# Mutations in a minibinder against a TlpA family protein disulfide reductase

Target, a TlpA family protein disulfide reductase from Alcaligenaceae: MKRRNLLKIAGSCLLLLPGVKALALEPGNSSDISDVSPEALQTLLDSPVPDLNGQEHTVRAYLDKPLVLNFWATWCPPCVKEMPDLEALHKAYPDINFIGYAADTEKNMRKFEEKVKVSYPLLVAGMGSISLMKKLGNKTGGLPFTLVFDARGELRQKILGQIKKDELEQILDTLSG

Starting binder: DEDDEDDEEYIELMKKFYKKMGKYLSPDEYFPISGLFARAFEKYEKKYKGDEAIKEFKKYVEKEAKKYLKK

The predicted pose of the binder on its target:
């Protein structure tokens, strides 16, 4: 989606804005996952990652249902701002798993713990997950970043930037059976 | 250890940047800016050794912040 999506019509005027530095990647939802490295996806699915209780998880263990996997961080304001919407969807879709995959440290997540109002698992994935994201169809390496897997464990959607609750809800409706 | 200290310093720089600049950023600017800083830090880690990478990255973050204060 280009930066000039505000179409003022120009019904009468074509504006070619020379020198516009449209951002290299725009936020948005995409079903085009051709830029996801199979090796990076395997690393994501199979690497053990702890929660704040020290319990080890793998993402693959949550592929028994469709999965919303949200890359976030406590130091990322829009990541935190979208968490109430993710929690509302988590409650509305009990047949879909949700996981928060934090590009953060245990120390910072513990400081943030009382402000967290979600009931799905939050995993301390570490700052290295930022490099992993770049191989998972997020070349910018920006946060937040969300991957959606279907009931067969196949990656179906990626969301670059803050979610829009209604748009994610529409995606989840296609996955719940 | 040394990697943990760099991670904590990166996080503190990002917290400081967003606290200072958050009211000047549109929602569409957060994602690319966070990616810009992630890629910049990775580049500085490859180019510099030890604590020089984080020092050079801090200068970069301060330079980027000034672009949004020039109004």
């Amino acid at each position: 989606m280009k930066r000039r999506n505000l179409l003022k019509i120009a019904g009468s005027c074509l504006l070619l804005l020379p020198g516009v530095k449209a951002l290299a990647l725009e936020p948005g939802n995409s079903s085009d996952i051709s830029d996801v490295s199979p090796e990076a996806l395997q690393t994501l699915l199979d690497s053990p990652v702890p929660d704040l209780n020290g319990q080890e998880h793998t993402v693959r263990a949550y592929l028994d249902k469709p999965l919303v996997l949200n890359f976030w961080a406590t130091w990322c304001p829009p990541c935190v701002k979208e968490m109430p919407d993710l929690e509302a969807l988590h409650k509305a879709y009990p047949d879909i798993n949700f996981i928060g995959y934090a590009a953060d440290t245990e120390k910072n997540m513990r400081k943030f713990e009382e402000k967290v109002k979600v009931s799905y698992p939050l995993l301390v994935a570490g700052m290295g997950s930022i490099s992993l994201m770049k191989k998972l169809g997020n070349k910018t390496g920006g946060l937040p970043f969300t991957l959606v897997f279907d009931a067969r464990g196949e990656l179906r959607q990626k969301i670059l930037g803050q979610i829009k609750k209604d748009e994610l809800e529409q995606i989840l409706d296609t996955l719940s059976g | 250890d040394e990697d943990d200290e760099d991670d904590e310093e990166y996080i503190e720089l990002m917290k400081k940047f967003y606290k200072k600049m958050g009211k000047y950023l549109s929602p569409d600017e957060y994602f690319p800016i966070s990616g810009l800083f992630a890629r910049a830090f990775e580049k500085y880690e490859k180019k510099y050794k030890g604590d020089e990478a984080i020092k050079e990255f801090k200068k970069y973050v301060e330079k980027e912040a000034k672009k949004y204060l020039k109004k």

All structures and binding effects described here were computed rather than measured.

## Step 1: I11->T + L36->M

I11->T + L36->M had a neutral influence on predicted binding. In the binder's first helix, I11 lay against target W75, N108 and M127. Threonine stayed beside W75 and M127 and hydrogen-bonded to N108, perhaps offsetting its smaller nonpolar surface. Binder position 36 only grazed target T140 with either side chain. The starting design remained the reference, the best design so far.

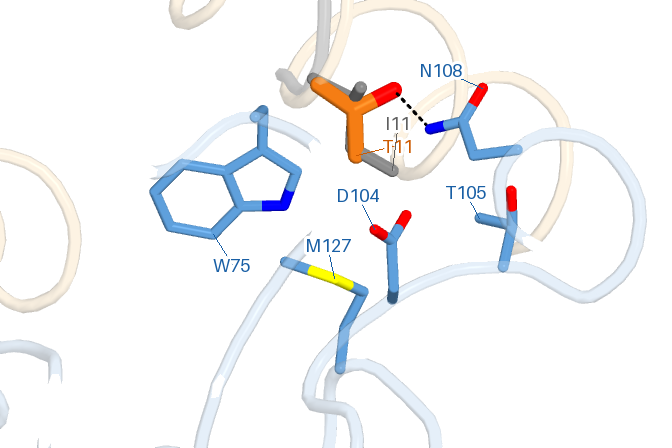
I11->T near target W75, N108 and M127, with the old side chain gray, the new one orange and target residues blue. Each close-up shows one of several predicted models, with close polar atoms joined by dashes; some don't hold up in repeat predictions, and the text doesn't count them.

## Step 2: E29->D + A38->L

The E29->D + A38->L variant outperformed the reference in predicted binding. In the binder's second helix, A38 had scarcely reached target I130 and G141, whereas leucine nestled against W75, A103, M127, I130 and L143. Filling this hydrophobic hollow was the likely benefit, since binder position 29 made no lasting contact before or after, although neither mutation was tested alone.

The binder also shifted: its Y18 and S34 gained target W75 and its M14 gained M127, while its Y10 lost both and its F31 left N138. This variant became the reference.

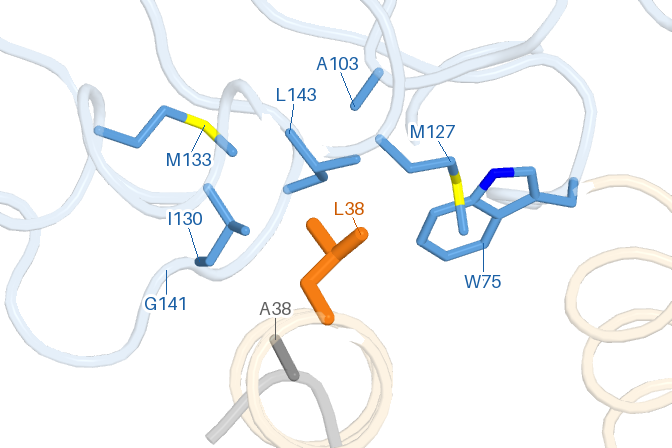
A38->L among target W75, A103, M127, I130 and L143.

## Step 3: D7->M + E8->R + E42->Q

Predicted affinity following D7->M + E8->R + E42->Q was lower. Binder M7 engaged target D104, T105, G126 and M127, an area the aspartate had only brushed. However, binder R8 gave up the glutamate's contacts with target T105, K107 and N108, possibly repelled by the lysine. Binder Q42 hydrogen-bonded to target S131 but lost the salt bridge to K134. Binder I11 and M14 also left target M127. These losses apparently outweighed the gains, and the reference was kept.

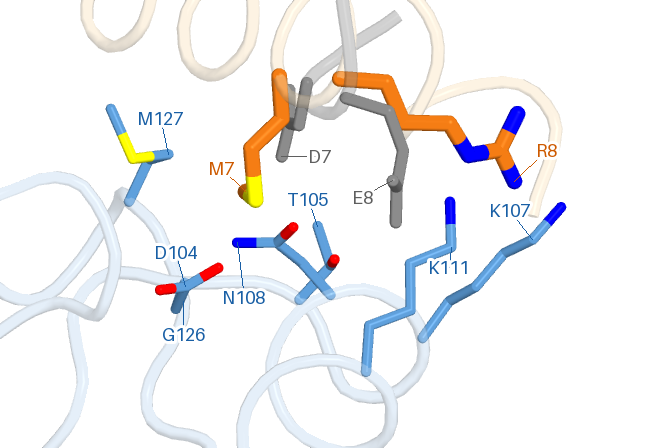
D7->M and E8->R near target D104, T105, K107 and M127.

## Step 4: E8->M + L38->I + E42->Q

E8->M + L38->I + E42->Q disfavored binding in the model. Binder M8 touched target T105 and N108 without the glutamate's hydrogen bonds. Binder I38 retained target W75, I130 and L143 but missed A103 and M127, suggesting that a side chain branched nearer the backbone fitted the hollow less well. Binder Q42 replaced the salt bridge to target K134 with hydrogen bonds to K134 and S131. Any of these changes could have contributed, and none was retained.

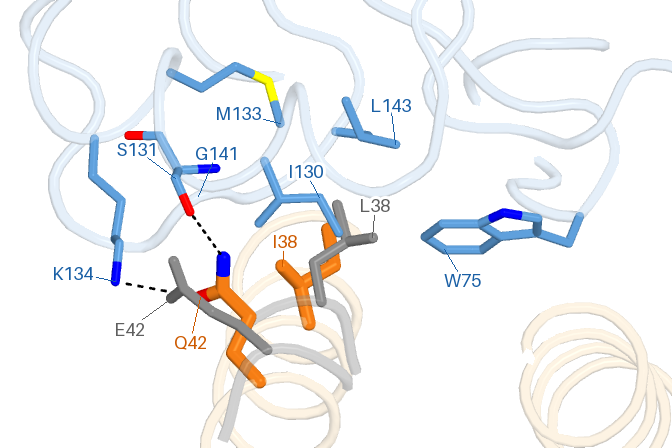
L38->I and E42->Q near target W75, I130, S131, K134 and L143.

## Step 5: F41->Y + D51->Q + Y68->L

The F41->Y + D51->Q + Y68->L variant was predicted to bind better than the reference. Binder Y41 rested against target M127 as the phenylalanine had, and positions 51 and 68, in the binder's third helix, had no stable target contact in either design. Elsewhere, binder E8 exchanged its hydrogen bond to target T105 for a salt bridge with K107, and binder S34 lost its packing against L143. The contacts did not readily explain the gain. All three mutations were carried into the new reference.

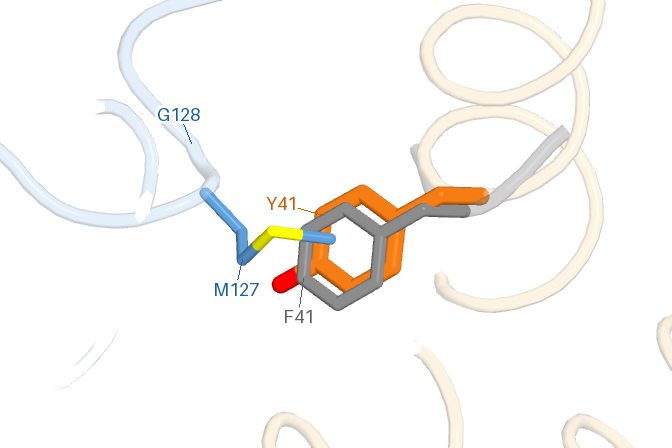
F41->Y beside target M127 and G128.

## Step 6: Y18->M + F31->V + R39->Y

Computed affinity after Y18->M + F31->V + R39->Y fell sharply. Binder Y18 had spanned target W75 and P77, but methionine reached only P77. Binder F31 had covered target G142, L143, L160 and G161, whereas the smaller valine kept just G142 and L160. Binder Y39 lost the arginine's hydrogen bond to the target T140 backbone and only skimmed I130 and K134. The loss of aromatic surface and of this polar anchor plausibly acted together. The reference stood.

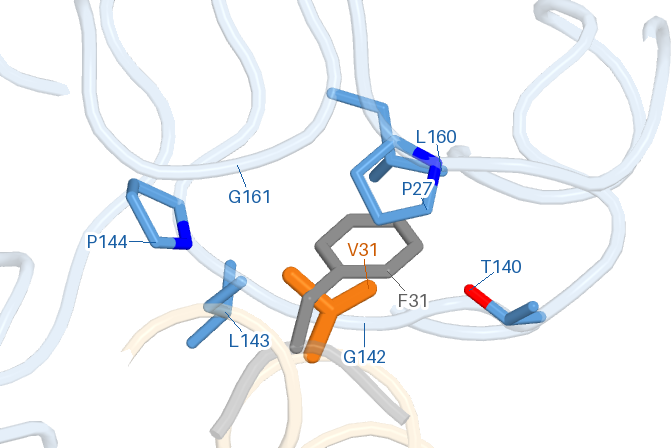
F31->V near target G142, L143, L160 and G161.

## Step 7: E8->N + K15->H

E8->N + K15->H had little effect on modelled binding. Binder N8 remained against target T105 and K107, with a hydrogen bond to T105 in place of the salt bridge. Binder K15 had leaned on target W75; histidine did so too, while also reaching F112 and hydrogen-bonding to T74. The added contacts brought no clear advantage, and neither mutation was adopted.

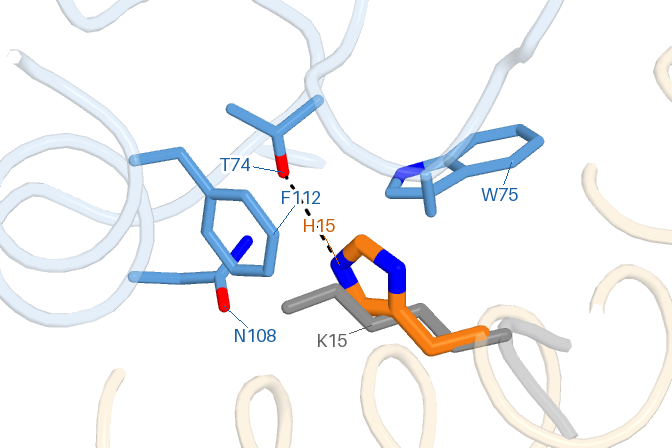
K15->H near target T74, W75 and F112.

## Step 8: Y30->F + R39->N + E42->F

The Y30->F + R39->N + E42->F variant fell far short of the reference in predicted binding. Binder F30 preserved the contacts with target P77 and P78 and added C76. Binder N39 still hydrogen-bonded to the target T140 backbone and gained a bond to K134, but lacked the arginine's packing against T140. Binder F42 lay against target M127 and I130 and could not form the salt bridge to K134.

Binder E8 also lost its salt bridge, and binder M14 and S34 left target M127 and W75, respectively. New nonpolar contacts seemed not to compensate for these losses. The variant was discarded.

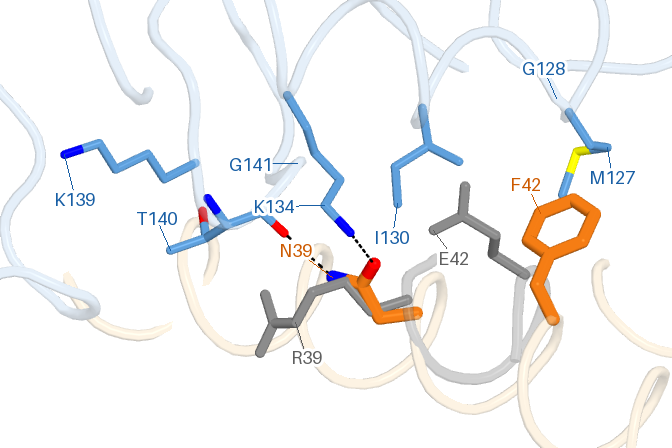
R39->N and E42->F near target M127, I130, K134 and T140.

## Step 9: K15->H + K71->Q

Predicted affinity following K15->H + K71->Q was essentially unchanged. Binder H15 again kept target W75 and added F112, this time without bonding to T74. The binder's terminal residue 71 had no persistent target contact in either form. Binder E8 traded its salt bridge for hydrogen bonds to target T105 and the N108 backbone, suggesting that these arrangements were roughly interchangeable. The reference did not change.

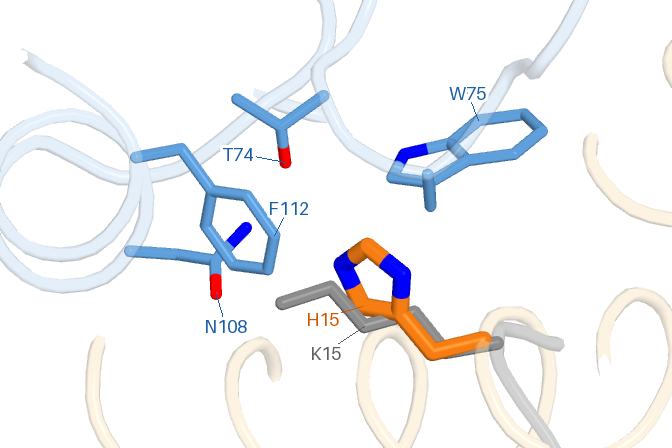
K15->H beside target W75 and F112.

## Step 10: E8->N + K71->Q

E8->N + K71->Q was neutral for computed binding. Binder N8 again substituted a hydrogen bond to target T105 for the salt bridge with K107, while Q71, like the lysine, did not engage the target. With no other change at the interface, this suggested that position 8 did not need a negative charge. The reference was retained.

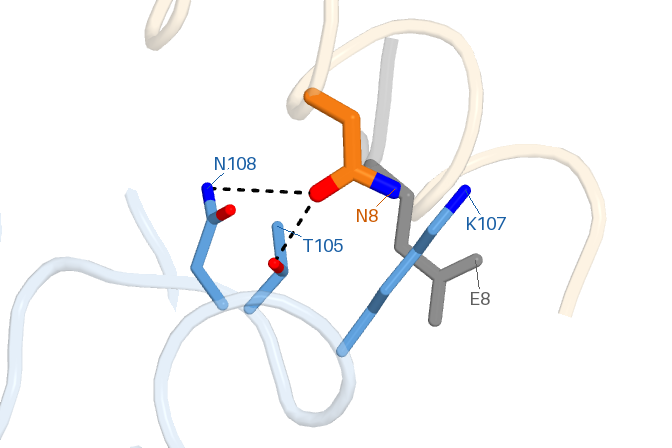
E8->N near target T105, K107 and N108.

## Step 11: E8->N + I54->L

The E8->N + I54->L variant paralleled the reference in predicted binding. Binder N8 showed the same exchange of target K107 salt bridge for T105 hydrogen bond, and position 54, in the binder's third helix, stayed out of the interface. The result supported the tolerance for asparagine, but neither mutation was carried forward.

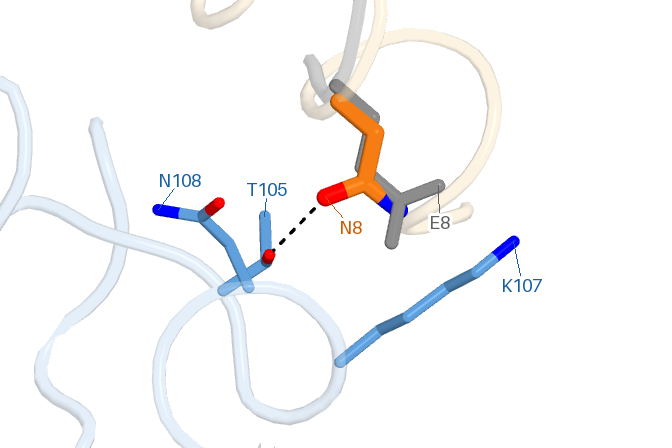
E8->N beside target T105 and K107.

## Step 12: Y18->I + L38->M + R39->P

Modelled affinity after Y18->I + L38->M + R39->P was much lower. Binder I18 maintained contact with target W75 and P77. Binder M38, however, kept only target I130, losing W75, M127 and L143, so hydrophobicity alone appeared insufficient there. Binder P39 lost the hydrogen bond to the target T140 backbone, and proline, which lacks a backbone NH, may also have strained the helix. The reference was kept.

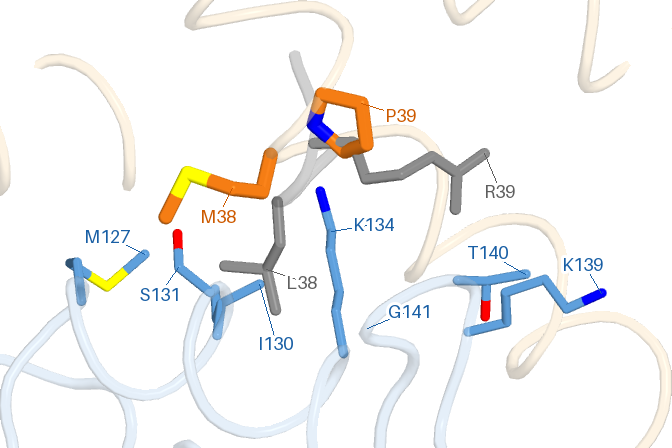
L38->M and R39->P near target M127, I130, K134 and T140.

## Step 13: E12->Y + S34->W + Y41->W

E12->Y + S34->W + Y41->W strongly disfavored predicted binding. The variant could not be placed reliably on the target, so its contacts were unknown. In the reference, binder E12 only brushed target N108, and binder Y41 lay against M127. The small binder S34 sat against target W75 while hydrogen-bonding to the L143 backbone. Tryptophan may have been too bulky for that space, although the other enlarged side chains could have contributed. No mutation was retained.

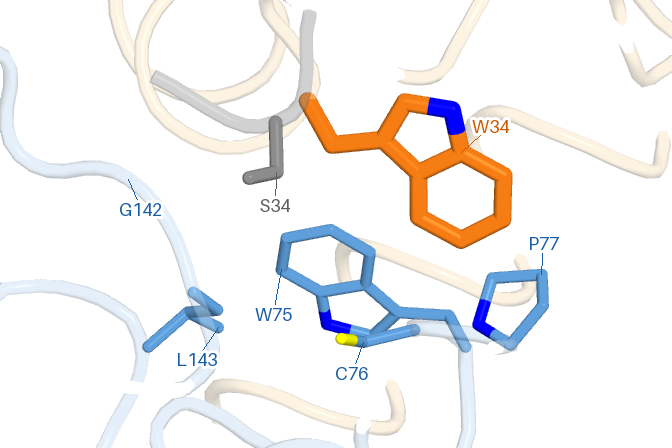
S34->W near target W75, P77 and L143, with the variant superimposed on the reference pose.

## Step 14: K15->L + Y30->E

The K15->L + Y30->E variant underperformed the reference in predicted binding. Binder L15 preserved the contact with target W75. Binder Y30 had covered target P77 and P78, but glutamate reached only P78. Aromatic rings stack well on proline, making this the likelier cause, though it was not isolated. Binder I11 also lost target D104, and binder E8 switched from its salt bridge to hydrogen bonds. The reference stood.

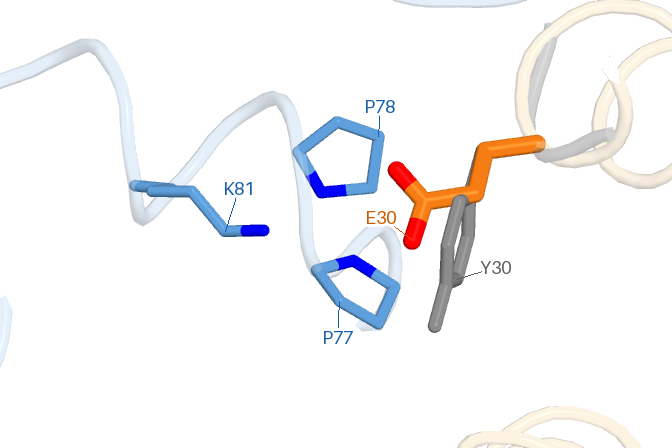
Y30->E near target P77, P78 and K81.

## Step 15: S34->D + L38->R

Predicted affinity following S34->D + L38->R dropped steeply. Binder D34 kept the serine's contacts with target W75 and the L143 backbone, while binder R38 retained I130 but lost W75, M127 and L143. The binder shifted, its I11 leaving target D104 and its M14 leaving M127. Placing charges in or beside the hydrophobic hollow was probably costly. Both mutations were rejected.

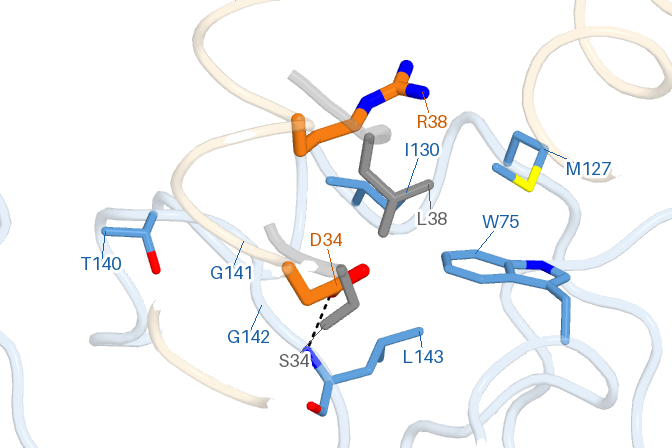
L38->R and S34->D near target W75, M127, I130 and L143.

## Final design and target preferences

The best design, from step 5, carried E29->D + A38->L + F41->Y + D51->Q + Y68->L. It was predicted to bind far better than the starting binder, with a confidently modelled interface.

Final binder: DEDDEDDEEYIELMKKFYKKMGKYLSPDDYFPISGLFLRAYEKYEKKYKGQEAIKEFKKYVEKEAKKLLKK

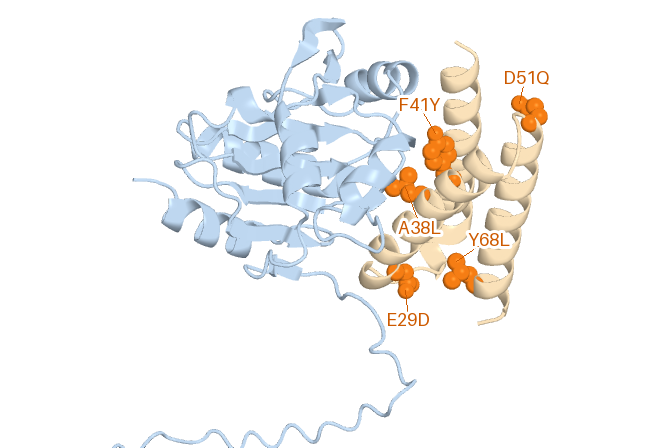
The final complex, with the target pale blue, the binder pale orange and side chains differing from the start shown as orange spheres.

The predictions favored a hydrophobic center built around target W75 and M127, with the caveat that every step combined mutations. Leucine at binder position 38 best filled the hollow these residues formed with I130 and L143; designs with alanine, isoleucine, methionine or arginine there fared worse. Binder I11, M14 and Y41 supplied further packing. The favored designs also kept aromatic rings at binder positions 18, 30 and 31, facing target W75 and P77, P77 and P78, and L143 and L160, respectively.

Around this center, the predictions favored a small, uncharged binder S34 bonded to the target L143 backbone, binder R39 against target T140, and binder E42 paired with target K134. Binder position 8 accepted glutamate or asparagine, position 11 tolerated threonine in the starting design, and position 15 tolerated histidine. The changes to avoid, judging from the variants with weaker predicted binding, were bulk or charge at binder position 34, charge at 30 or 38, arginine or methionine at 8, loss of the aromatic rings, and replacement of R39 or E42.